Interviewer: How does an antibody grip a surface where exposed hydrophobic side chains sit among polar groups that still need hydrogen-bond partners once water is displaced? That is the problem on this bacterial BolA family transcriptional regulator.

The target sequence is: MIEKKIEEKLMEGLKDPKIFIQDMTGTKDHFNAIIISDTFNGKNLIEQHRLVYEILGNMITNEIHALQLKTLTWEQWKKEN

The starting antibody Fv is: VH: EVQLVESGGGLVQPGGSLRLSCAASGFTLDKTLIHWVRQAPGKGLEWVGWIIAFIEMRDYADSVKGRFTISADTSKNTAYLQMNSLRAEDTAVYYCARINGAENYWGQGTLVTVSS VL: DIQMTQSPSSLSASVGDRVTITCRASQDIDNALAWYQQKPGKAPKLLIYSASRLQSGVPSRFSGSGSGTDFTLTISSLQPEDFATYYCQQLYNFRVTFGQGTKVEIK

Predicted starting complex, target first:
Amino acid sequence: MIEKKIEEKLMEGLKDPKIFIQDMTGTKDHFNAIIISDTFNGKNLIEQHRLVYEILGNMITNEIHALQLKTLTWEQWKKEN
Amino acid sequence: EVQLVESGGGLVQPGGSLRLSCAASGFTLDKTLIHWVRQAPGKGLEWVGWIIAFIEMRDYADSVKGRFTISADTSKNTAYLQMNSLRAEDTAVYYCARINGAENYWGQGTLVTVSS
Amino acid sequence: DIQMTQSPSSLSASVGDRVTITCRASQDIDNALAWYQQKPGKAPKLLIYSASRLQSGVPSRFSGSGSGTDFTLTISSLQPEDFATYYCQQLYNFRVTFGQGTKVEIK
């Protein structure tokens, strides 16, 4: 399953992450993701998203046609909750 | 079999409060996104908000933000909609739903009437 | 938020008619579009997901087309059980939004 593979790569590349992945269309190539990790500390939104794309590597071009991201640090998560 | 069952609707005065329940069966609510959607009598569908219990995240439509709180008790496999400071325009049938491509499940709805 | 504009708001049709309902998104949503049927007193029932994919158990007279911002639901030959209200709904992001609905009535 692509969602599981995405989750596994993110778990490997991020510090203590929480990850939610939704198949946007049901076609297994368009995803929405919420990712919480302190690896994002000190990074602006563009930098955070770039890091996610780097972690996913060739999946971005091979298996994932679209990926929409919501990235947070644990401090940002706390402020929103 | 996947099921969602809403309960807790009724008649309440403006300014009052009410808590709705959404009991899930046939799947574990914890790692899913559960939506609340409402429909005023004779009107269209309006998204209210969602919860993802295991990451403790939620979001709300602007029309209810600050007045409604979505929560979950994963040990009971149940989501809740706490509605405070109710107004006449909150009168609606309230549904909970799991919306994920072809995995599309709705409860039967529960009616909330806000009237003096 | 992404706004979904449906037209028409209502229409009258006879059994056997071809019915076309349109939905326009306020931004490009790719093919992240669903169509629902709703009968009085019932929850919405999914007909079409991914703009054009027919949900299991839905009759083949229902079809969906479009991508980007403009989408169409077509009922090729209207049946008595198809008199209902139809909604489009975007799935492009987590903040789900619906069209205002199209009521299909018997002429």

Designer: It has to cover the former while satisfying the latter. All structures and outcomes here come from computation, not from measurements of binding. Numbering runs sequentially along each chain; antibody residues carry VH or VL, and the rest belong to the target.

At the start, VH Leu33, VH Ile52, VH Phe54 and VL Phe94 surround Phe20 on the target's sheet. VH Ile55 and VH Met57 reach Ile34 and the helical Trp77, while VL also meets the loop around Met24. Each variant is compared with the parent, the best design so far.

Interviewer: What happens with VH Arg58Asn + VL Phe94Tyr?

Designer: The predicted effect is negative. VL Tyr94 keeps the ring's contacts with Phe20, Gln22, Asn32 and Ile34 and adds a hydrogen bond to the Asn32 backbone. However, VH position 58 loses its faint contact with Asn81, VH Glu56 loses its backbone hydrogen bond there, and VL Ala32 leaves Met24. Those losses may outweigh the new bond.

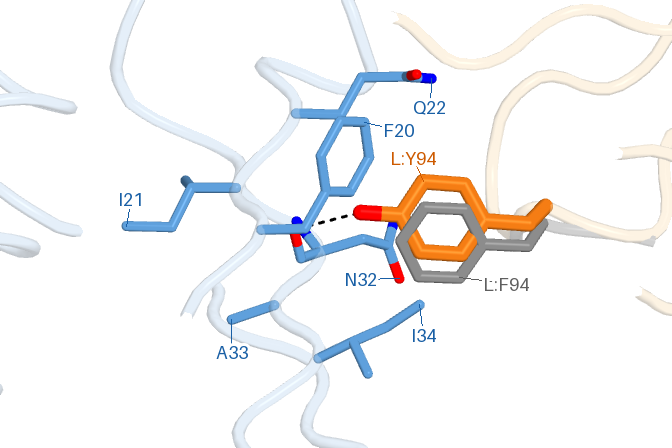
VL Phe94Tyr near Phe20, Asn32 and Ile34, with the old side chain gray, the new one orange and target residues blue. Dashes in these pictures mark polar contacts in a single prediction; the discussion ignores those that don't recur across predictions.

Interviewer: And VL Asp30Asn + VL Ser50Glu?

Designer: That gives a predicted loss. VL Glu50 rests against Thr27, which serine only grazes, but VL Asn30 gives up aspartate's hydrogen bond to His30. VL Ala32 again leaves Met24, so the extra loop contact seems a poor trade.

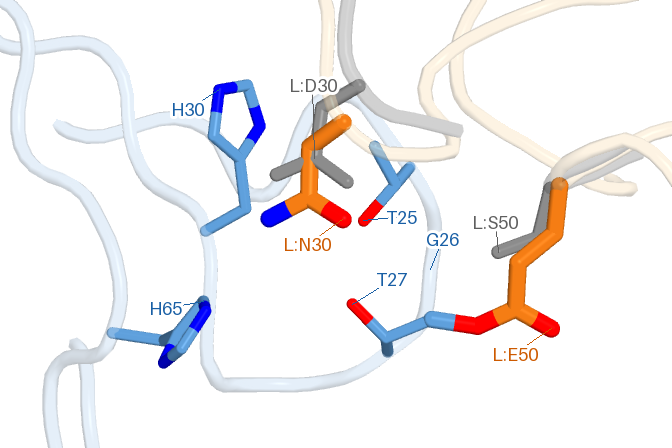
VL Asp30Asn + VL Ser50Glu beside Thr25, Thr27, His30 and His65.

Interviewer: What about VH Ile99Val + VL Asp30Asn?

Designer: The prediction is essentially unchanged, and the parent stays. Either residue at VH position 99 only brushes Gln22. VL Asn30 lies against His30 without hydrogen bonding, while VH Asn100 gains contact with Gln22. The His30 bond appears dispensable in this setting.

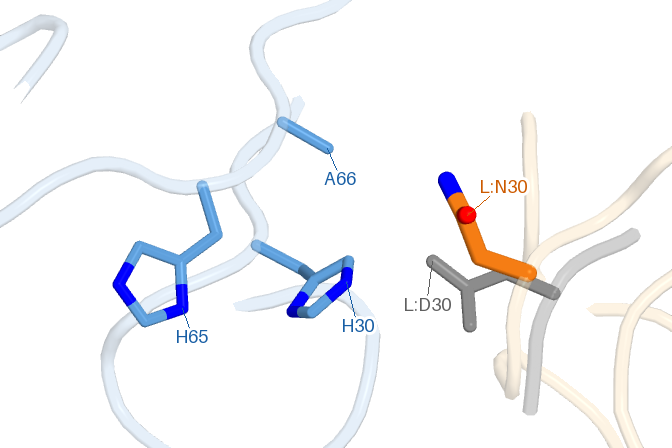
VL Asp30Asn with His30, His65 and Ala66.

Interviewer: How does VL Leu91Trp + VL Phe94Ala fare?

Designer: It brings a large predicted loss. No reliable binding arrangement emerges, so the new contacts are unknown. Alanine removes the ring covering Phe20 and Ile34, and tryptophan adds bulk where leucine skims Met24 and Asn32. A cavity, crowding or both could be responsible.

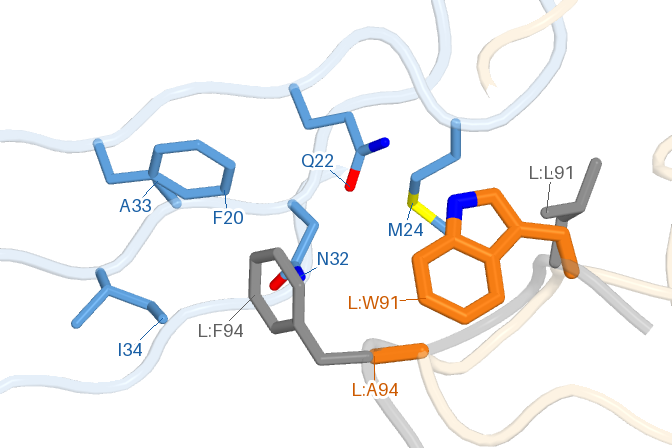
VL Leu91Trp + VL Phe94Ala near Phe20, Met24, Asn32 and Ile34.

Interviewer: What comes of VH Phe54Tyr + VL Asp30Thr?

Designer: The predicted effect is neutral, and neither is kept. VH Tyr54 retains the backbone hydrogen bond to Lys18 but shifts its packing from Phe20 to Lys18. VL Thr30 hardly reaches His30. Both positions seem tolerant, though opposing effects could be cancelling.

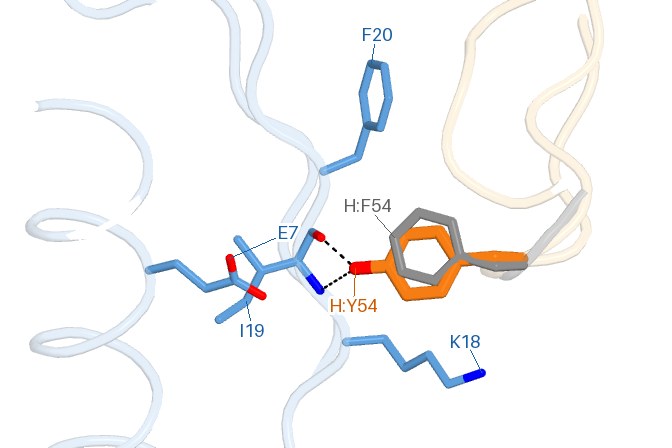
VH Phe54Tyr beside Lys18, Ile19 and Phe20.

Interviewer: And VL Ser50Arg + VL Arg53Ala?

Designer: A predicted loss follows. VL Arg50 settles against Thr25 and Thr27, while VL Ala53 no longer reaches Thr27. VL Ala32 loses Met24, and VL Tyr92 loses its backbone hydrogen bond to Gln68. Moving the arginine may preserve loop coverage at the expense of the neighbouring fit.

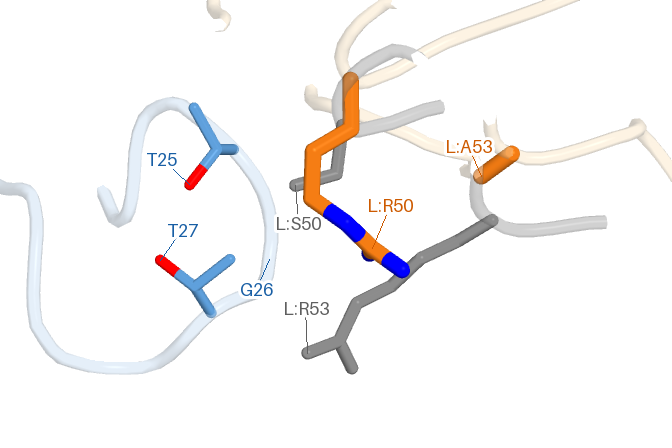
VL Ser50Arg + VL Arg53Ala along Thr25, Gly26 and Thr27.

Interviewer: What does VH Lys31Ile + VL Ser50Asp do?

Designer: Its predicted effect is strongly negative, and the complex cannot be placed with confidence. The original residues make only marginal contact, lysine with Phe20 and serine with Thr25 and Thr27, so the contacts don't explain this. Both substitutions make the antibody more negatively charged, but a role for that is conjecture.

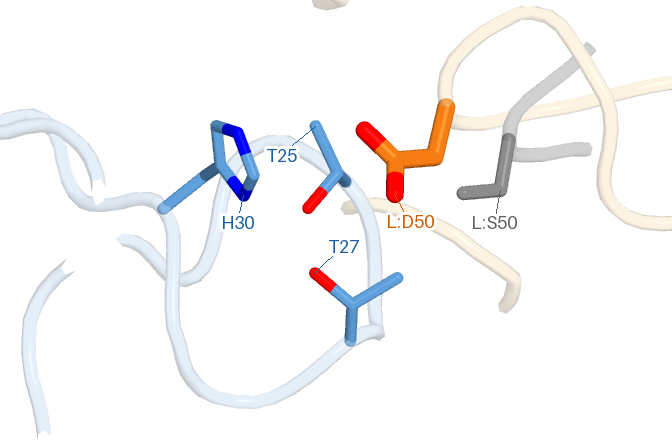
VL Ser50Asp near Thr25, Thr27 and His30.

Interviewer: How about VH Ile55Trp + VL Tyr92Trp?

Designer: This pair is a predicted loss. VH Trp55 lies along Lys18, Ile19 and Phe20 and forms hydrogen bonds there, but abandons isoleucine's links to Ile34 and Trp77. VL Trp92 meets Ala66 in place of Met24, Asn32 and Gln68. The bulky indoles apparently cannot sit where the smaller residues do.

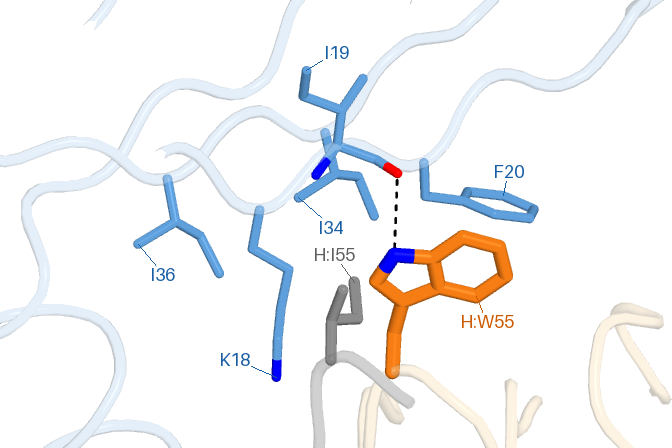
VH Ile55Trp with Lys18, Ile19, Phe20 and Ile34.

Interviewer: What about combining VL Ser50Arg + VL Phe94Tyr?

Designer: The predicted loss is large. VL Arg50 gains a hydrogen bond to Thr27 and a salt bridge with Asp29, and VL Tyr94 adds Met24 packing and a bond to the Asn32 backbone. Meanwhile, VL Ala32 leaves Met24 and VL Arg53 leaves Thr27. The contacts don't account for so steep a drop, although new polar bonds may fail to repay the cost of shedding water.

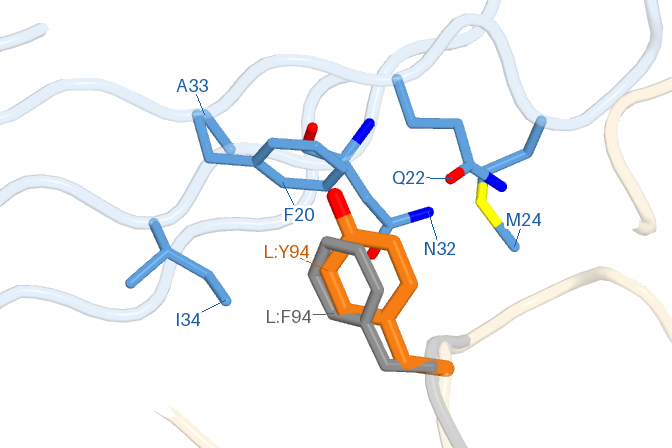
VL Phe94Tyr among Phe20, Met24, Asn32 and Ile34.

Interviewer: And VH Leu33Thr + VH Glu56Tyr?

Designer: Here the predicted effect is negative. The shorter, more polar VH Thr33 only skims Phe20, and VH Phe54 and VL Phe94 also lose that ring, although VH Ile55 picks it up. VH Tyr56 still leans on Trp77 but lacks the backbone hydrogen bond to it. Uncovering Phe20 is a plausible cause.

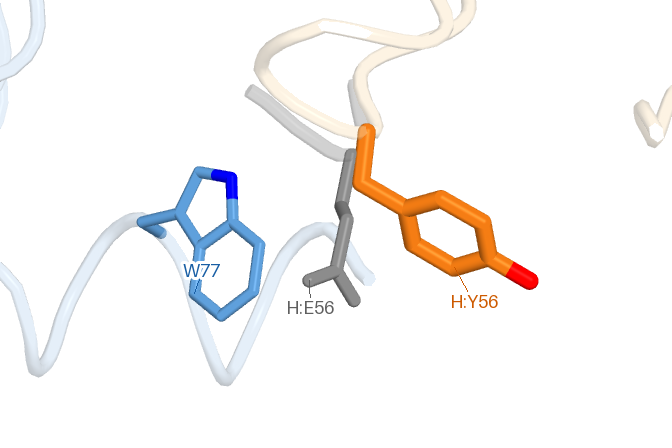
VH Glu56Tyr beside Trp77.

Interviewer: Where does VH Met57Thr + VL Leu91Tyr lead?

Designer: To a predicted loss. Methionine's flexible side chain spans Ile34, Lys70, Leu72 and Trp77, whereas threonine offers just a hydrogen bond to Trp77. VL Tyr91 gains Met24 as VL Ala32 loses it. The polar bond probably cannot replace such broad packing.

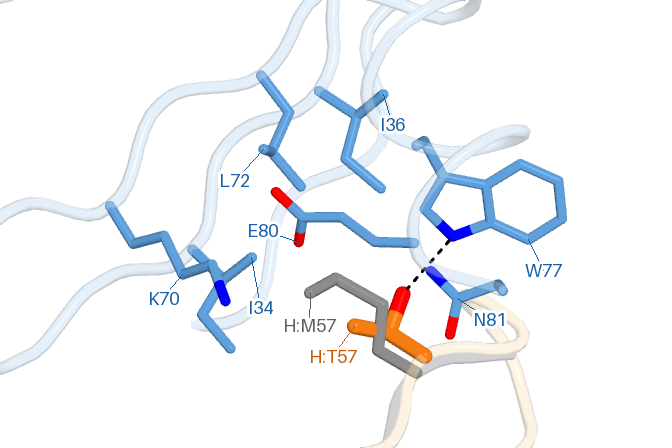
VH Met57Thr near Ile34, Lys70, Leu72 and Trp77.

Interviewer: What happens with VH Phe54Tyr + VH Ile55Leu?

Designer: This is a predicted gain, and it becomes the parent. VH Leu55 keeps isoleucine's packing against Lys18 and Ile34 and its backbone hydrogen bond to Trp77, and also reaches Phe20. VH Tyr54 again moves from Phe20 to Lys18. Leucine branches farther from the backbone, which may suit this patch, but the pair's effects aren't separated.

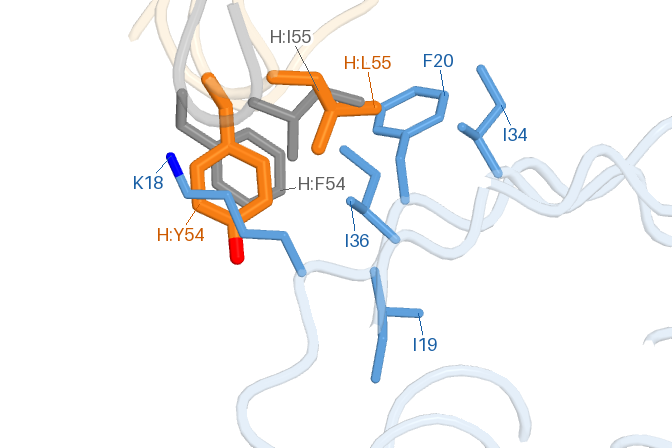
VH Phe54Tyr + VH Ile55Leu with Lys18, Phe20 and Ile34.

Interviewer: And VH Tyr54Phe + VL Asn31Val?

Designer: The predicted effect is positive, so this is the new parent, still carrying VH Leu55. The restored VH Phe54 returns to Phe20 and keeps its backbone hydrogen bond to Lys18. VL Val31, like asparagine, only grazes Thr25 and His30, so its contacts reveal no advantage. Fuller coverage of Phe20 may help, though either substitution could contribute.

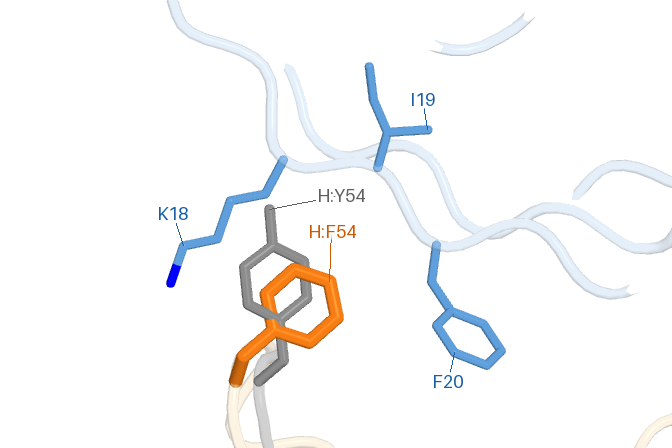
VH Tyr54Phe beside Lys18, Ile19 and Phe20.

Interviewer: How does VH Met57Val + VH Asn100Gln compare?

Designer: It shows a predicted loss. Valine scarcely reaches Ile34, Lys70 and Trp77, which methionine covers. In this parent, VH Asn100 touches Gln22 and hydrogen bonds to the Asp23 backbone; the longer glutamine keeps only the Gln22 contact. Side-chain length may matter at both positions.

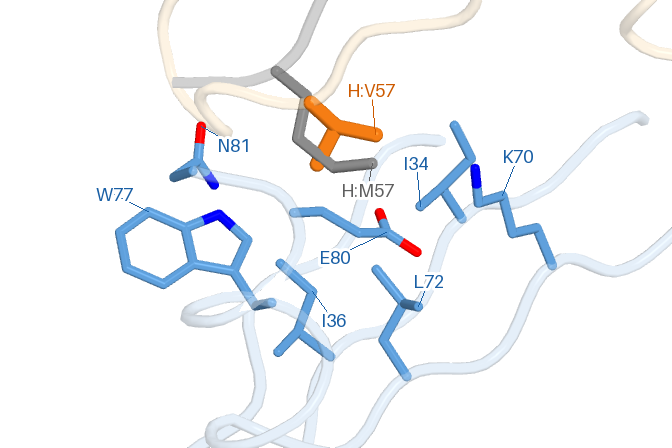
VH Met57Val near Ile34, Lys70 and Trp77.

Interviewer: What about VH Met57Val + VL Ala32Val?

Designer: The predicted effect is negative too. VH Val57 again falls short of methionine's partners, even as VH Trp50 gains Ile34. VL Val32 keeps Met24 and adds Thr25, but VL Phe94 loses Phe20 and VL Tyr92 loses its backbone hydrogen bond to Asn32. Shortening VH Met57 is a recurring suspect, though never tested alone.

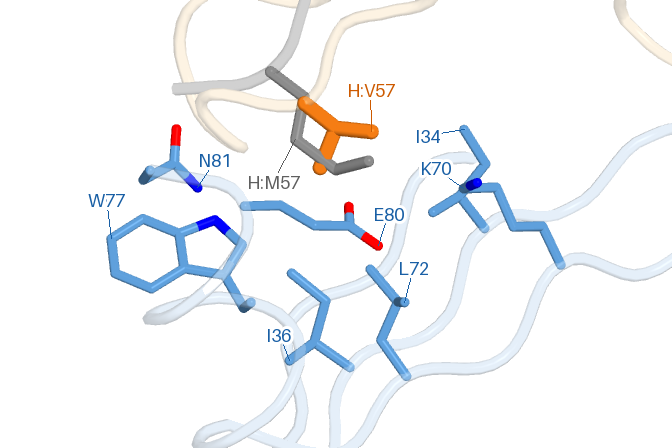
VH Met57Val with Ile34, Ile36, Lys70, Leu72 and Trp77.

Interviewer: Which design comes out best overall?

Designer: The one carrying VH Ile55Leu + VL Asn31Val. It shows a large predicted gain over the start, with moderate confidence in the modelled interface.

Its sequence is: VH: EVQLVESGGGLVQPGGSLRLSCAASGFTLDKTLIHWVRQAPGKGLEWVGWIIAFLEMRDYADSVKGRFTISADTSKNTAYLQMNSLRAEDTAVYYCARINGAENYWGQGTLVTVSS VL: DIQMTQSPSSLSASVGDRVTITCRASQDIDVALAWYQQKPGKAPKLLIYSASRLQSGVPSRFSGSGSGTDFTLTISSLQPEDFATYYCQQLYNFRVTFGQGTKVEIK

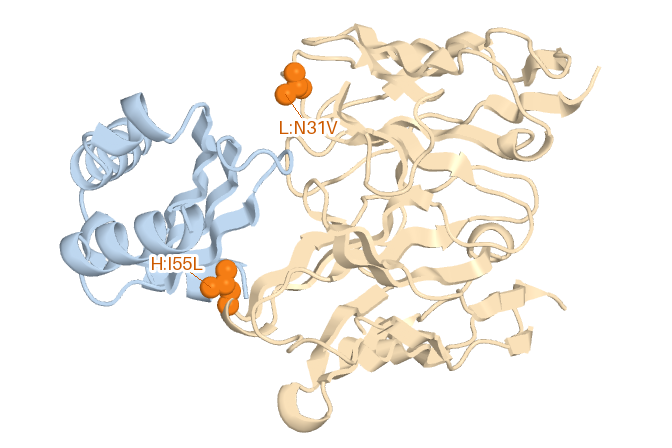
The whole complex, with the target pale blue, the antibody pale orange, and VH Ile55Leu + VL Asn31Val as orange spheres.

Interviewer: So what does this target want from a binder?

Designer: The predictions favor hydrophobic coverage of Phe20 and Ile34, supplied by VH Leu33, VH Ile52, VH Leu55 and the rings of VH Phe54 and VL Phe94. They favor a long, flexible side chain like VH Met57 reaching toward Lys70 and Trp77. Around that core, VL Ala32 meets Met24, VH Asn100 bonds to the Asp23 backbone, and VL Tyr92 makes backbone hydrogen bonds with Asn32 and Gln68. VL position 30 appears to accept several small polar residues.

Because the substitutions come in pairs, the cautions are provisional. The predictions disfavor variants that shorten VH Leu33 or VH Met57, put tryptophan at VH position 55 or VL positions 91 and 92, replace VL Phe94 with alanine or tyrosine, or place either charge at VL position 50. Above all, they favor preserving the packing across the sheet and its neighbouring loop over adding polar bonds at its expense.